# A nanobody against an EfeO-type cupredoxin-like domain

We start with a nanobody of 120 residues, sitting mainly on the loops of its target, an EfeO-type cupredoxin-like domain-containing protein. Every structure and binding effect here is computed, not measured, and may be mistaken.

The target: MRYVQAVTILAGLLIISVPAKAKTIEITVEKLAFSPQNIEANVGDVIEWNNKDPMQHTATVKGGWDILLPPRKVTRQVLKSPEAVKFYCRFHPDMIGMLTVKP

The starting design: QVQLQESGGGLVQPGGSLRLSCAASGFTFSDHEMNWVRQAPEKGLEWVSAIDAEEGRGYYKDSVKGRFTVSRDNAKNTLYLQMNSLKPEDAAQYYCAKPDVDYRDGGIYRGQGTQVTVSS

Modelled complex:
Amino acid sequence: MRYVQAVTILAGLLIISVPAKAKTIEITVEKLAFSPQNIEANVGDVIEWNNKDPMQHTATVKGGWDILLPPRKVTRQVLKSPEAVKFYCRFHPDMIGMLTVKP
Amino acid sequence: QVQLQESGGGLVQPGGSLRLSCAASGFTFSDHEMNWVRQAPEKGLEWVSAIDAEEGRGYYKDSVKGRFTVSRDNAKNTLYLQMNSLKPEDAAQYYCAKPDVDYRDGGIYRGQGTQVTVSS
Repeated sequence: MRYVQAVTILAGLLIISVPAKAKTIEITVEKLAFSPQNIEANVGDVIEWNNKDPMQHTATVKGGWDILLPPRKVTRQVLKSPEAVKFYCRFHPDMIGMLTVKP
Repeated sequence: QVQLQESGGGLVQPGGSLRLSCAASGFTFSDHEMNWVRQAPEKGLEWVSAIDAEEGRGYYKDSVKGRFTVSRDNAKNTLYLQMNSLKPEDAAQYYCAKPDVDYRDGGIYRGQGTQVTVSS
């Protein structure tokens, strides 16, 4: 005997989790600075790196990801893993920021 | 291939001036942003100034703004840094630097540097 109510109770007991809509987080790169410098995000969120400078930058985690940021363009990055990292520009050593990615 | 040679460093008193030069070869100088970076003993590399290729516009770390002027002469493949009102905190080995977009090459090309010493 199959209980339709048992399937519904399992779904209710597990709480049907509506996936959180991924957020897009803009980080502006201008006058050799990241803005904001401290970012909180969740896995699945997308960073838009908006490079407003007329020069190339990077957003780089030592030992991790390295995103090239062409002049006057937006570059997108999907956040795939939890992490808490410092990022910097490889070309301009004092350009730094912090990113915390929660599950 | 990319070669950068800095010169013009020396010993000055506080408030003095120096003009640094950087001779560049091995790339199309006029197509590239150029940078000045510096390193004091026991400190990491510090960005000082940049000049873009598009308009020749200078950019400066806040602590040097108004005292330092970056410029370039594309006909001579030469980058300059005019340093005025020098302070003891400006004492460092100064390098001209070119961004290296190939991650495997460590990020920037730089020369051997030129020493700036500011003593009272």

Numbering is sequential along each chain, with no antibody scheme. The binder's CDR1 hydrogen-bonds to target H92 through E33 and N35. CDR2 lies against target L32, P54 and M55, with a salt bridge to R72, while CDR3 meets target D66, R90 and F91. From the framework, W47 rests on target L32 and H92, and K61 pairs with target D94. Each design makes one or more swaps in the running best, which for now is this one.

## CDR3 beside target D66 and R90

It seems that the D52W+V101Q+Y103K variant binds the target far less strongly than the running best, as modelled. Binder D52 had rested on target P54 and binder Y103 on target D66 and R90, while V101 only grazed the surface. Now the nanobody cannot be placed reliably, so we cannot tell which swap is responsible.

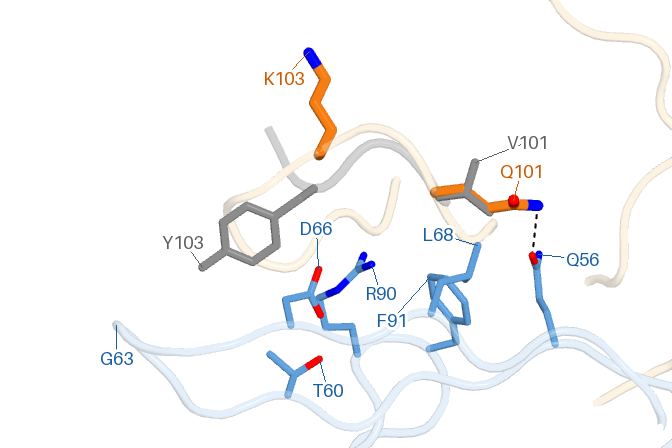
V101Q+Y103K, with old side chains in gray, new ones in orange, and target Q56, D66, L68, R90 and F91 in blue. Dashes in these pictures mark polar contacts in a single prediction; a bond that most other predictions lack is treated as absent in the text.

Y103D appears beneficial to predicted binding. The tyrosine's packing gives way to a backbone hydrogen bond with target R90. Nearby, binder V101 settles on target L68, and binder R104 forms a salt bridge with target D66. Perhaps removing the ring lets the loop sit differently. We carry this swap forward.

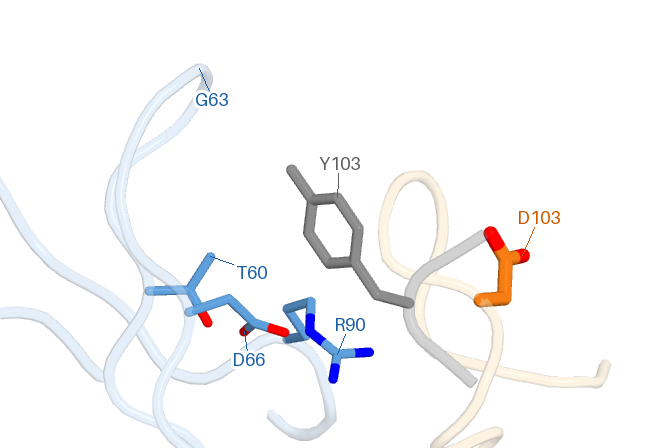
Y103D beside target T60, G63, D66 and R90.

Should the binder carry D103K, its affinity is expected to fall. The lysine only brushes target R90, and binder V101 loses both its packing on target L68 and its backbone bond to R90. Other contacts form, apparently without making up the loss. Placing a positive charge near an arginine may contribute.

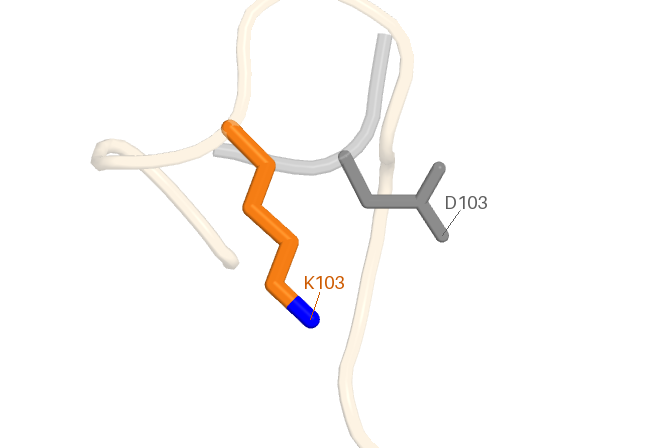
The binder's D103K swap, with no target residue near enough to draw.

The D105F change seems to hurt in the prediction. The aspartate had no steady partner, and the phenylalanine now lies against target T60 and D66. But binder V101 loses its backbone bond to target R90, so this loop may be paying more to seat the ring than it gains.

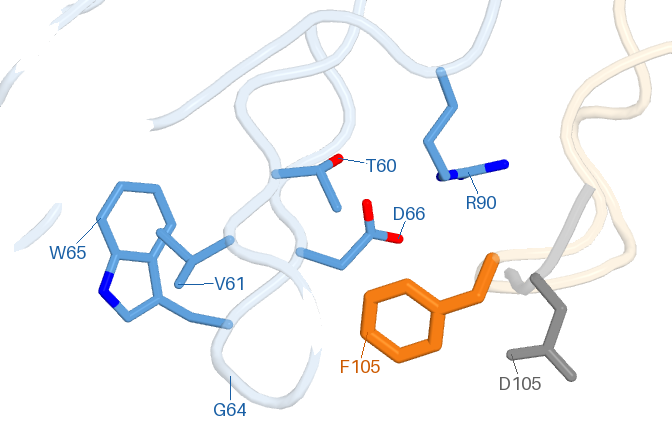
D105F with target T60, W65, D66 and R90.

## Across the loops, from target M55 to F91

The E33D+E54F+D103R variant looks, in the model, like a worse binder than the running best. Binder D33 trades a hydrogen bond to target H92 for one to the backbone of target Q56. Binder F54 gives up the salt bridge to target R72, which binder E55 takes over. R103 keeps its backbone bond, but the binder's V101 and R104 lose contacts. No single swap can take the blame.

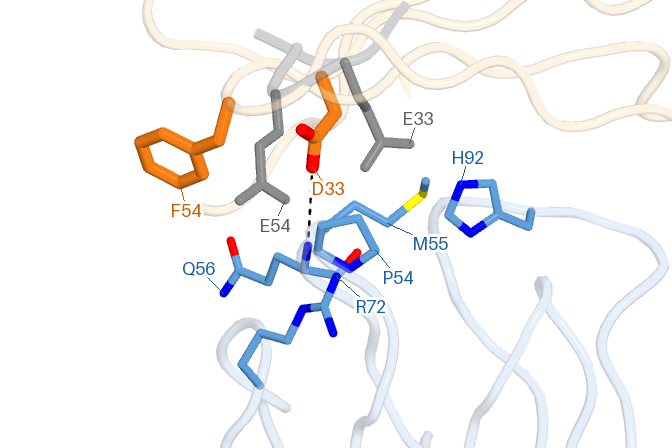
E33D+E54F among target P54, M55, Q56, R72 and H92.

For the R104V variant, the computed strength of binding stays about the same. Valine rests against target D66 where arginine made a salt bridge. Either that charge pair is worth little, as is common for pairs exposed to water, or the packing replaces it. We keep R104.

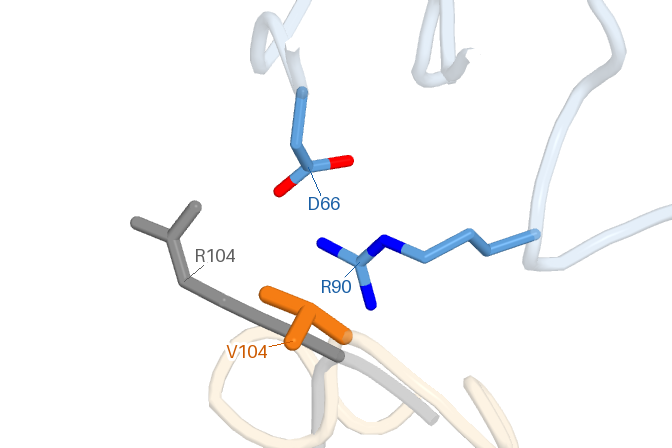
R104V next to target D66 and R90.

It seems that the E33D+D103R+I108Y variant binds more strongly than the running best, going by the prediction. Like the isoleucine, Y108 lies against target F91, but it also hydrogen-bonds to that residue's backbone. Binder D33 again reaches the backbone of target Q56, and R103 keeps its bond to target R90. CDR2 gains contacts with target P54, M55 and R72, although binder R104 loses its salt bridge.

Tyrosine offers both a ring and a hydrogen-bond donor, which plausibly suits this spot. Still, the earlier design with E33D+D103R also carried E54F, so the comparison does not isolate I108Y. All three swaps go forward.

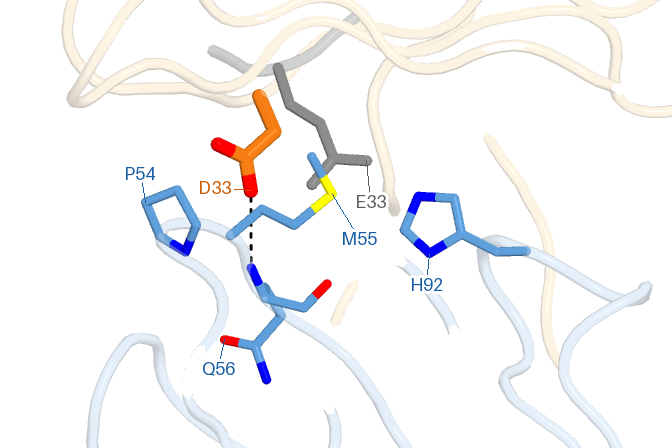
E33D with target P54, M55, Q56 and H92.

D33G+P99K+Y108H appears severely detrimental to modelled binding, and no dependable arrangement emerges. Glycine removes the side chain that touched target M55, while the other two swaps alter the binder's contacts with target F91. Disturbing both patches at once may be too much.

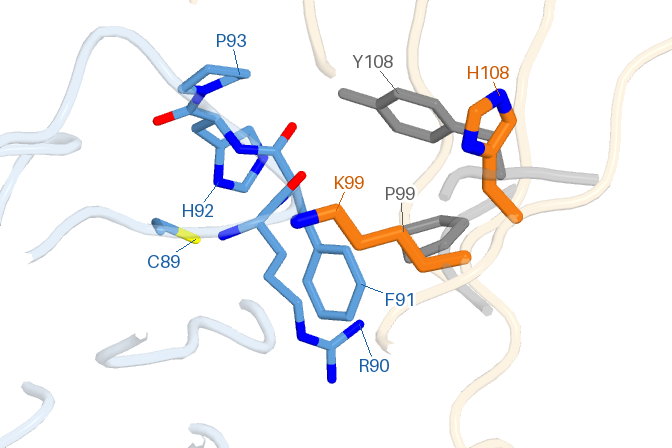
P99K+Y108H laid onto the earlier design's pose, near target R90, F91, H92 and P93.

Should the binder carry P99I, its predicted affinity drops sharply. Isoleucine still touches target F91 and even adds target Q56, but the neighbouring binder D100 loses its backbone bond to target R90. Proline restricts the backbone, so we can infer that its job includes shaping CDR3.

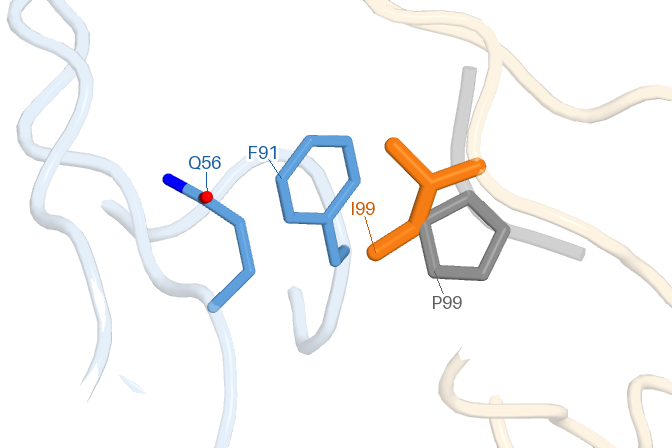
P99I beside target Q56 and F91.

## Around target P54, M55 and R72

The E55T change seems to hurt computed binding. Glutamate lay against target P54 and paired with target R72, whereas the short, neutral threonine holds neither. The nanobody shifts, and although binder D52 picks up R72 and binder W47 gains packing, CDR1 loses its contacts with target M55, Q56 and H92.

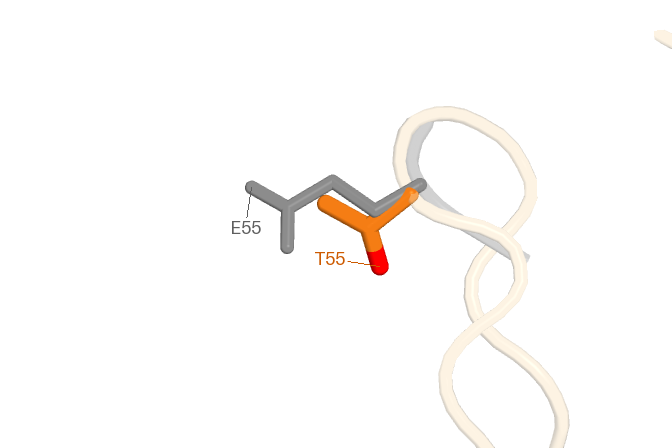
E55T, with the old binder laid onto the new pose and no target residue close enough to show.

The E55G variant looks like a weaker binder than the running best in the prediction. The same two contacts go, and the binder's D52 and E54 lose some packing, though its Y59 gains target P54. Taken with threonine, this suggests that glutamate's reach and charge help hold CDR2 in place.

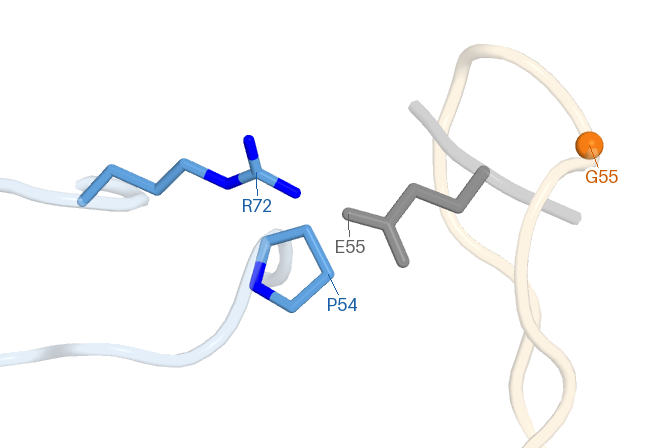
E55G near target P54 and R72.

For the D33I variant, the expected strength of binding shrinks greatly, and the complex has no trustworthy pose. Aspartate rested on target M55 while bonding to the backbone of target Q56. Isoleucine's side chain cannot make that bond, and its branched shape may fit poorly, even with a methionine next door.

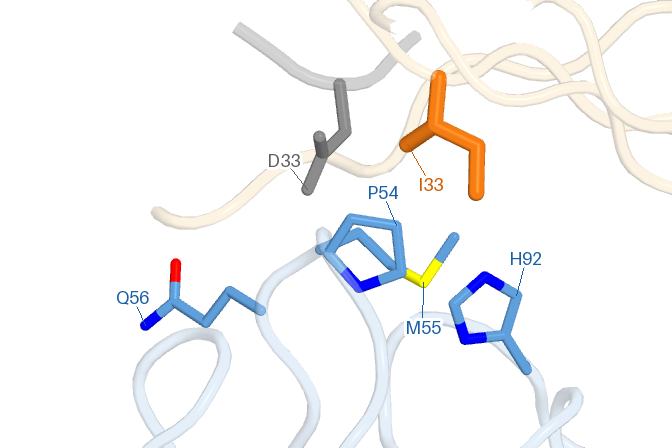
D33I among target P54, M55, Q56 and H92.

It seems that the Y59P+D100E+Y108H variant binds far less strongly than the running best in the model. Each new residue keeps its predecessor's contacts: P59 with target L32 and M55, E100 with target R90, and H108 with target F91. The losses turn up at binder E54 and E55, which both leave target P54, with E54 also releasing target R72. Proline might distort CDR2, but the contacts do not settle the cause.

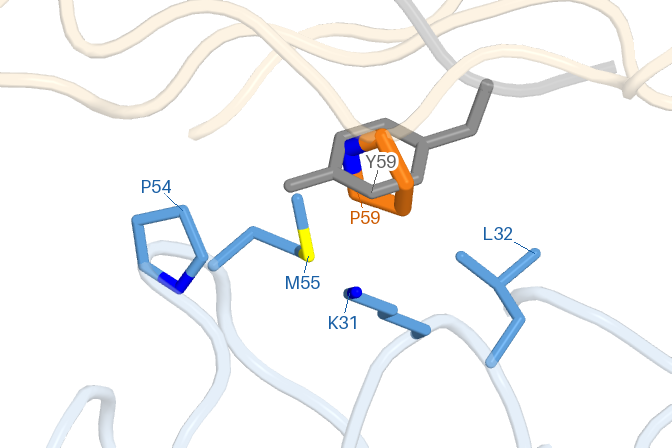
Y59P with target K31, L32, P54 and M55.

D33F+R103D+R104E appears highly detrimental to predicted binding, and leaves the binder's placement uncertain. A bulky ring replaces the aspartate that bonded to target Q56, and two positive charges turn negative in the loop facing target D66 and R90. Either change could matter.

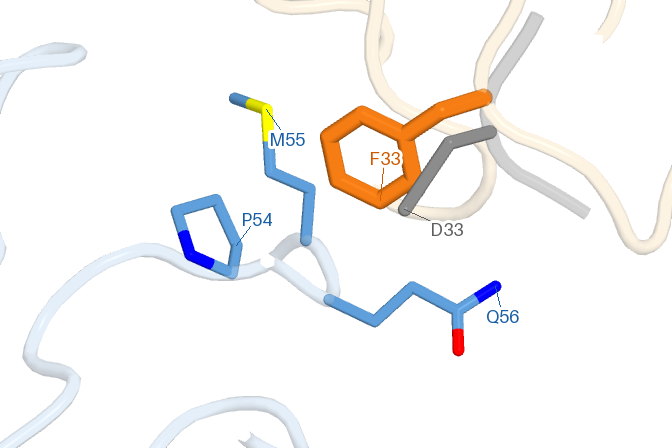
D33F beside target P54, M55 and Q56.

## Along the strand at target G64 to D66

Should the binder carry D52L+E55I+R104H, its affinity is predicted to fall steeply. H104 gains a backbone bond to target R90, which the arginine only skimmed. But binder L52 touches target P71 instead of P54 and M55, binder I55 has no steady partner, and CDR1 loses its hydrogen bonds. Removing two acids near target R72 is a plausible cause, though not an isolated one.

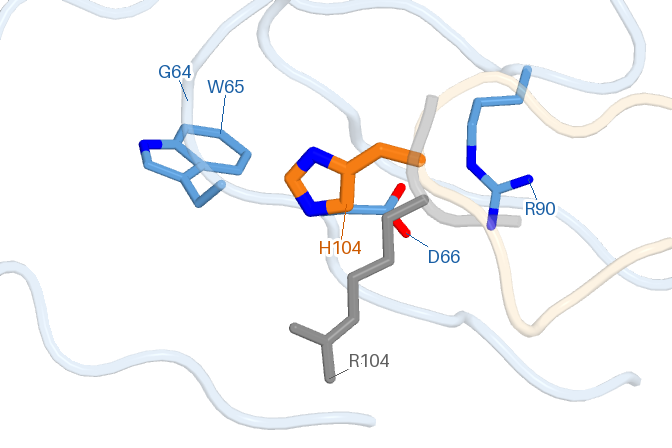
R104H with target G64, W65, D66 and R90.

The D105F change, made on the present running best, seems to help modelled binding. Where aspartate made no lasting contact, phenylalanine lies across target T60, W65 and D66, and adds a backbone hydrogen bond to D66. We carry it forward.

Remember that this very swap was unfavourable before E33D+D103R+I108Y. This time it reaches target W65 and costs no contact elsewhere. Presumably the intervening swaps let CDR3 present the ring better, so a swap's value depends on its surroundings.

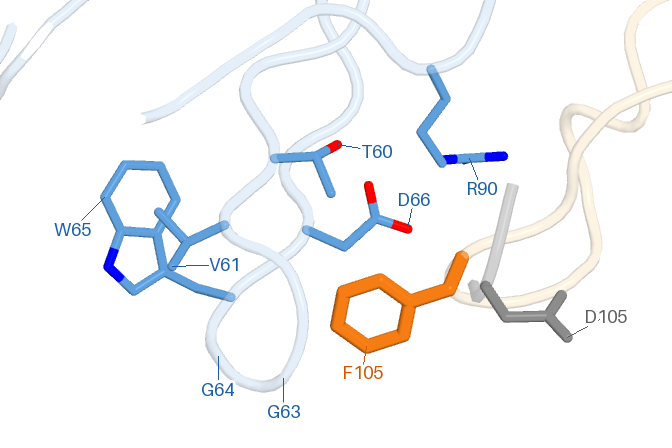
D105F among target T60, V61, G64, W65, D66 and R90.

## CDR1 and CDR2 at target M55, Q56 and H92

The D33E variant looks like neither a better nor a worse binder than the running best, as computed. Glutamate keeps the contacts with target M55 and Q56 and adds a hydrogen bond to target H92. Meanwhile, binder E55 lets go of target P54 and R72, so gain and loss may cancel. D33 stays.

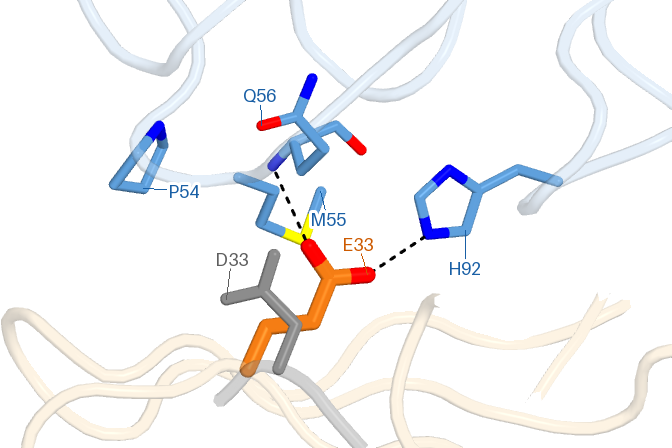
D33E near target P54, M55, Q56 and H92.

For the D33M+N35L+R103Q variant, predicted binding weakens drastically, with no convincing fit to inspect. Binder R103 was hardly touching target R90, whereas D33 and N35 made hydrogen bonds to target Q56 and H92. Suspicion therefore falls on the two nonpolar replacements, although we cannot separate the three swaps.

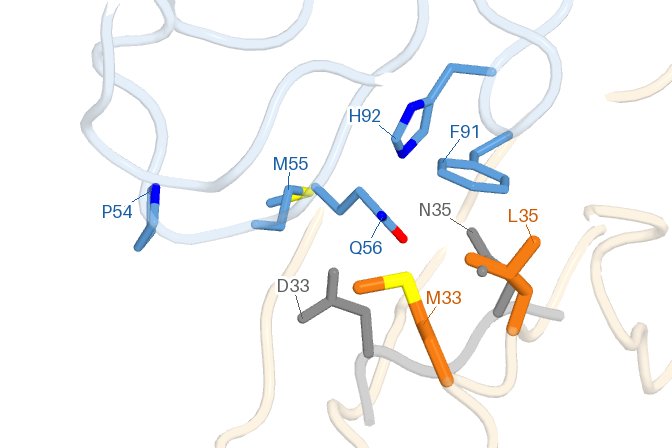
D33M+N35L with target P54, M55, Q56, F91 and H92.

It seems that the D52K variant binds much less strongly than the running best, according to the prediction. Aspartate sat against target P54 and M55, while lysine bonds to the backbone of P54. The nanobody moves, and CDR1 loses target M55, Q56 and H92. A long, positive side chain probably fits badly here, and one new bond does not repay the disruption.

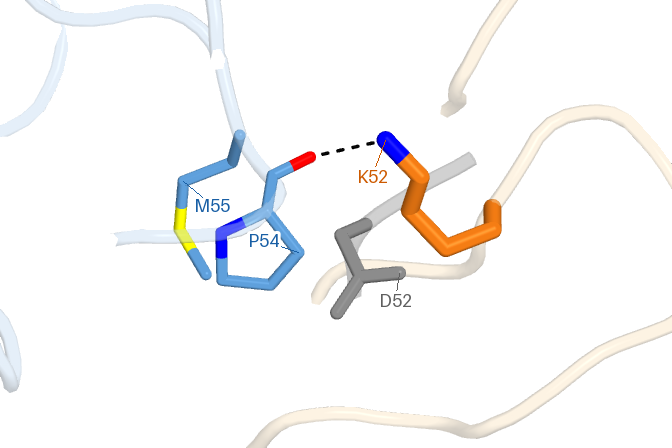
D52K beside target P54 and M55.

## The whole interface

The best design overall is the starting nanobody with E33D+Y103R+D105F+I108Y. It is predicted to bind far better than the start, and its interface is modelled with confidence.

Its sequence: QVQLQESGGGLVQPGGSLRLSCAASGFTFSDHDMNWVRQAPEKGLEWVSAIDAEEGRGYYKDSVKGRFTVSRDNAKNTLYLQMNSLKPEDAAQYYCAKPDVDRRFGGYYRGQGTQVTVSS

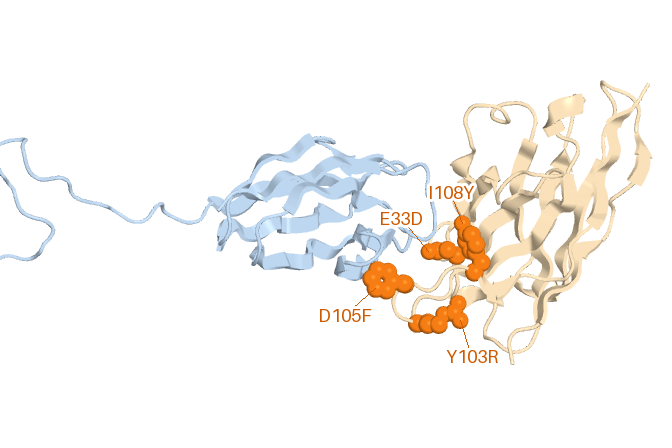
The whole final complex, with the target in pale blue, the binder in pale orange and side chains that differ from the start as orange spheres.

So what does this target want? In CDR1, the predictions favor an acid at position 33, either aspartate or glutamate, against target M55 and Q56, with polar N35 bonding to target H92. In CDR2, they favor a small aspartate at 52 and glutamates at 54 and 55, which cover target P54 and pair with R72. The binder's W47 and Y59 supply aromatic packing around target L32, and its K61 pairs with target D94, though none of these three is tested alone.

In CDR3, the predictions favor proline at 99 and a backbone positioned to bond with target R90. Tyrosine at 108 appears to suit target F91, although it arrives with other swaps. Phenylalanine at 105 suits target T60, W65 and D66, but only in the later of the two settings tried. Position 104 can tolerate losing its salt bridge, and position 103 shows no simple charge rule.

The predictions argue against hydrophobic side chains at binder position 33, lysine at 52, short neutral residues at 55 and replacing the proline at 99. Above all, they favor new contacts that leave the hydrogen bonds of CDR1 and the CDR3 backbone in place.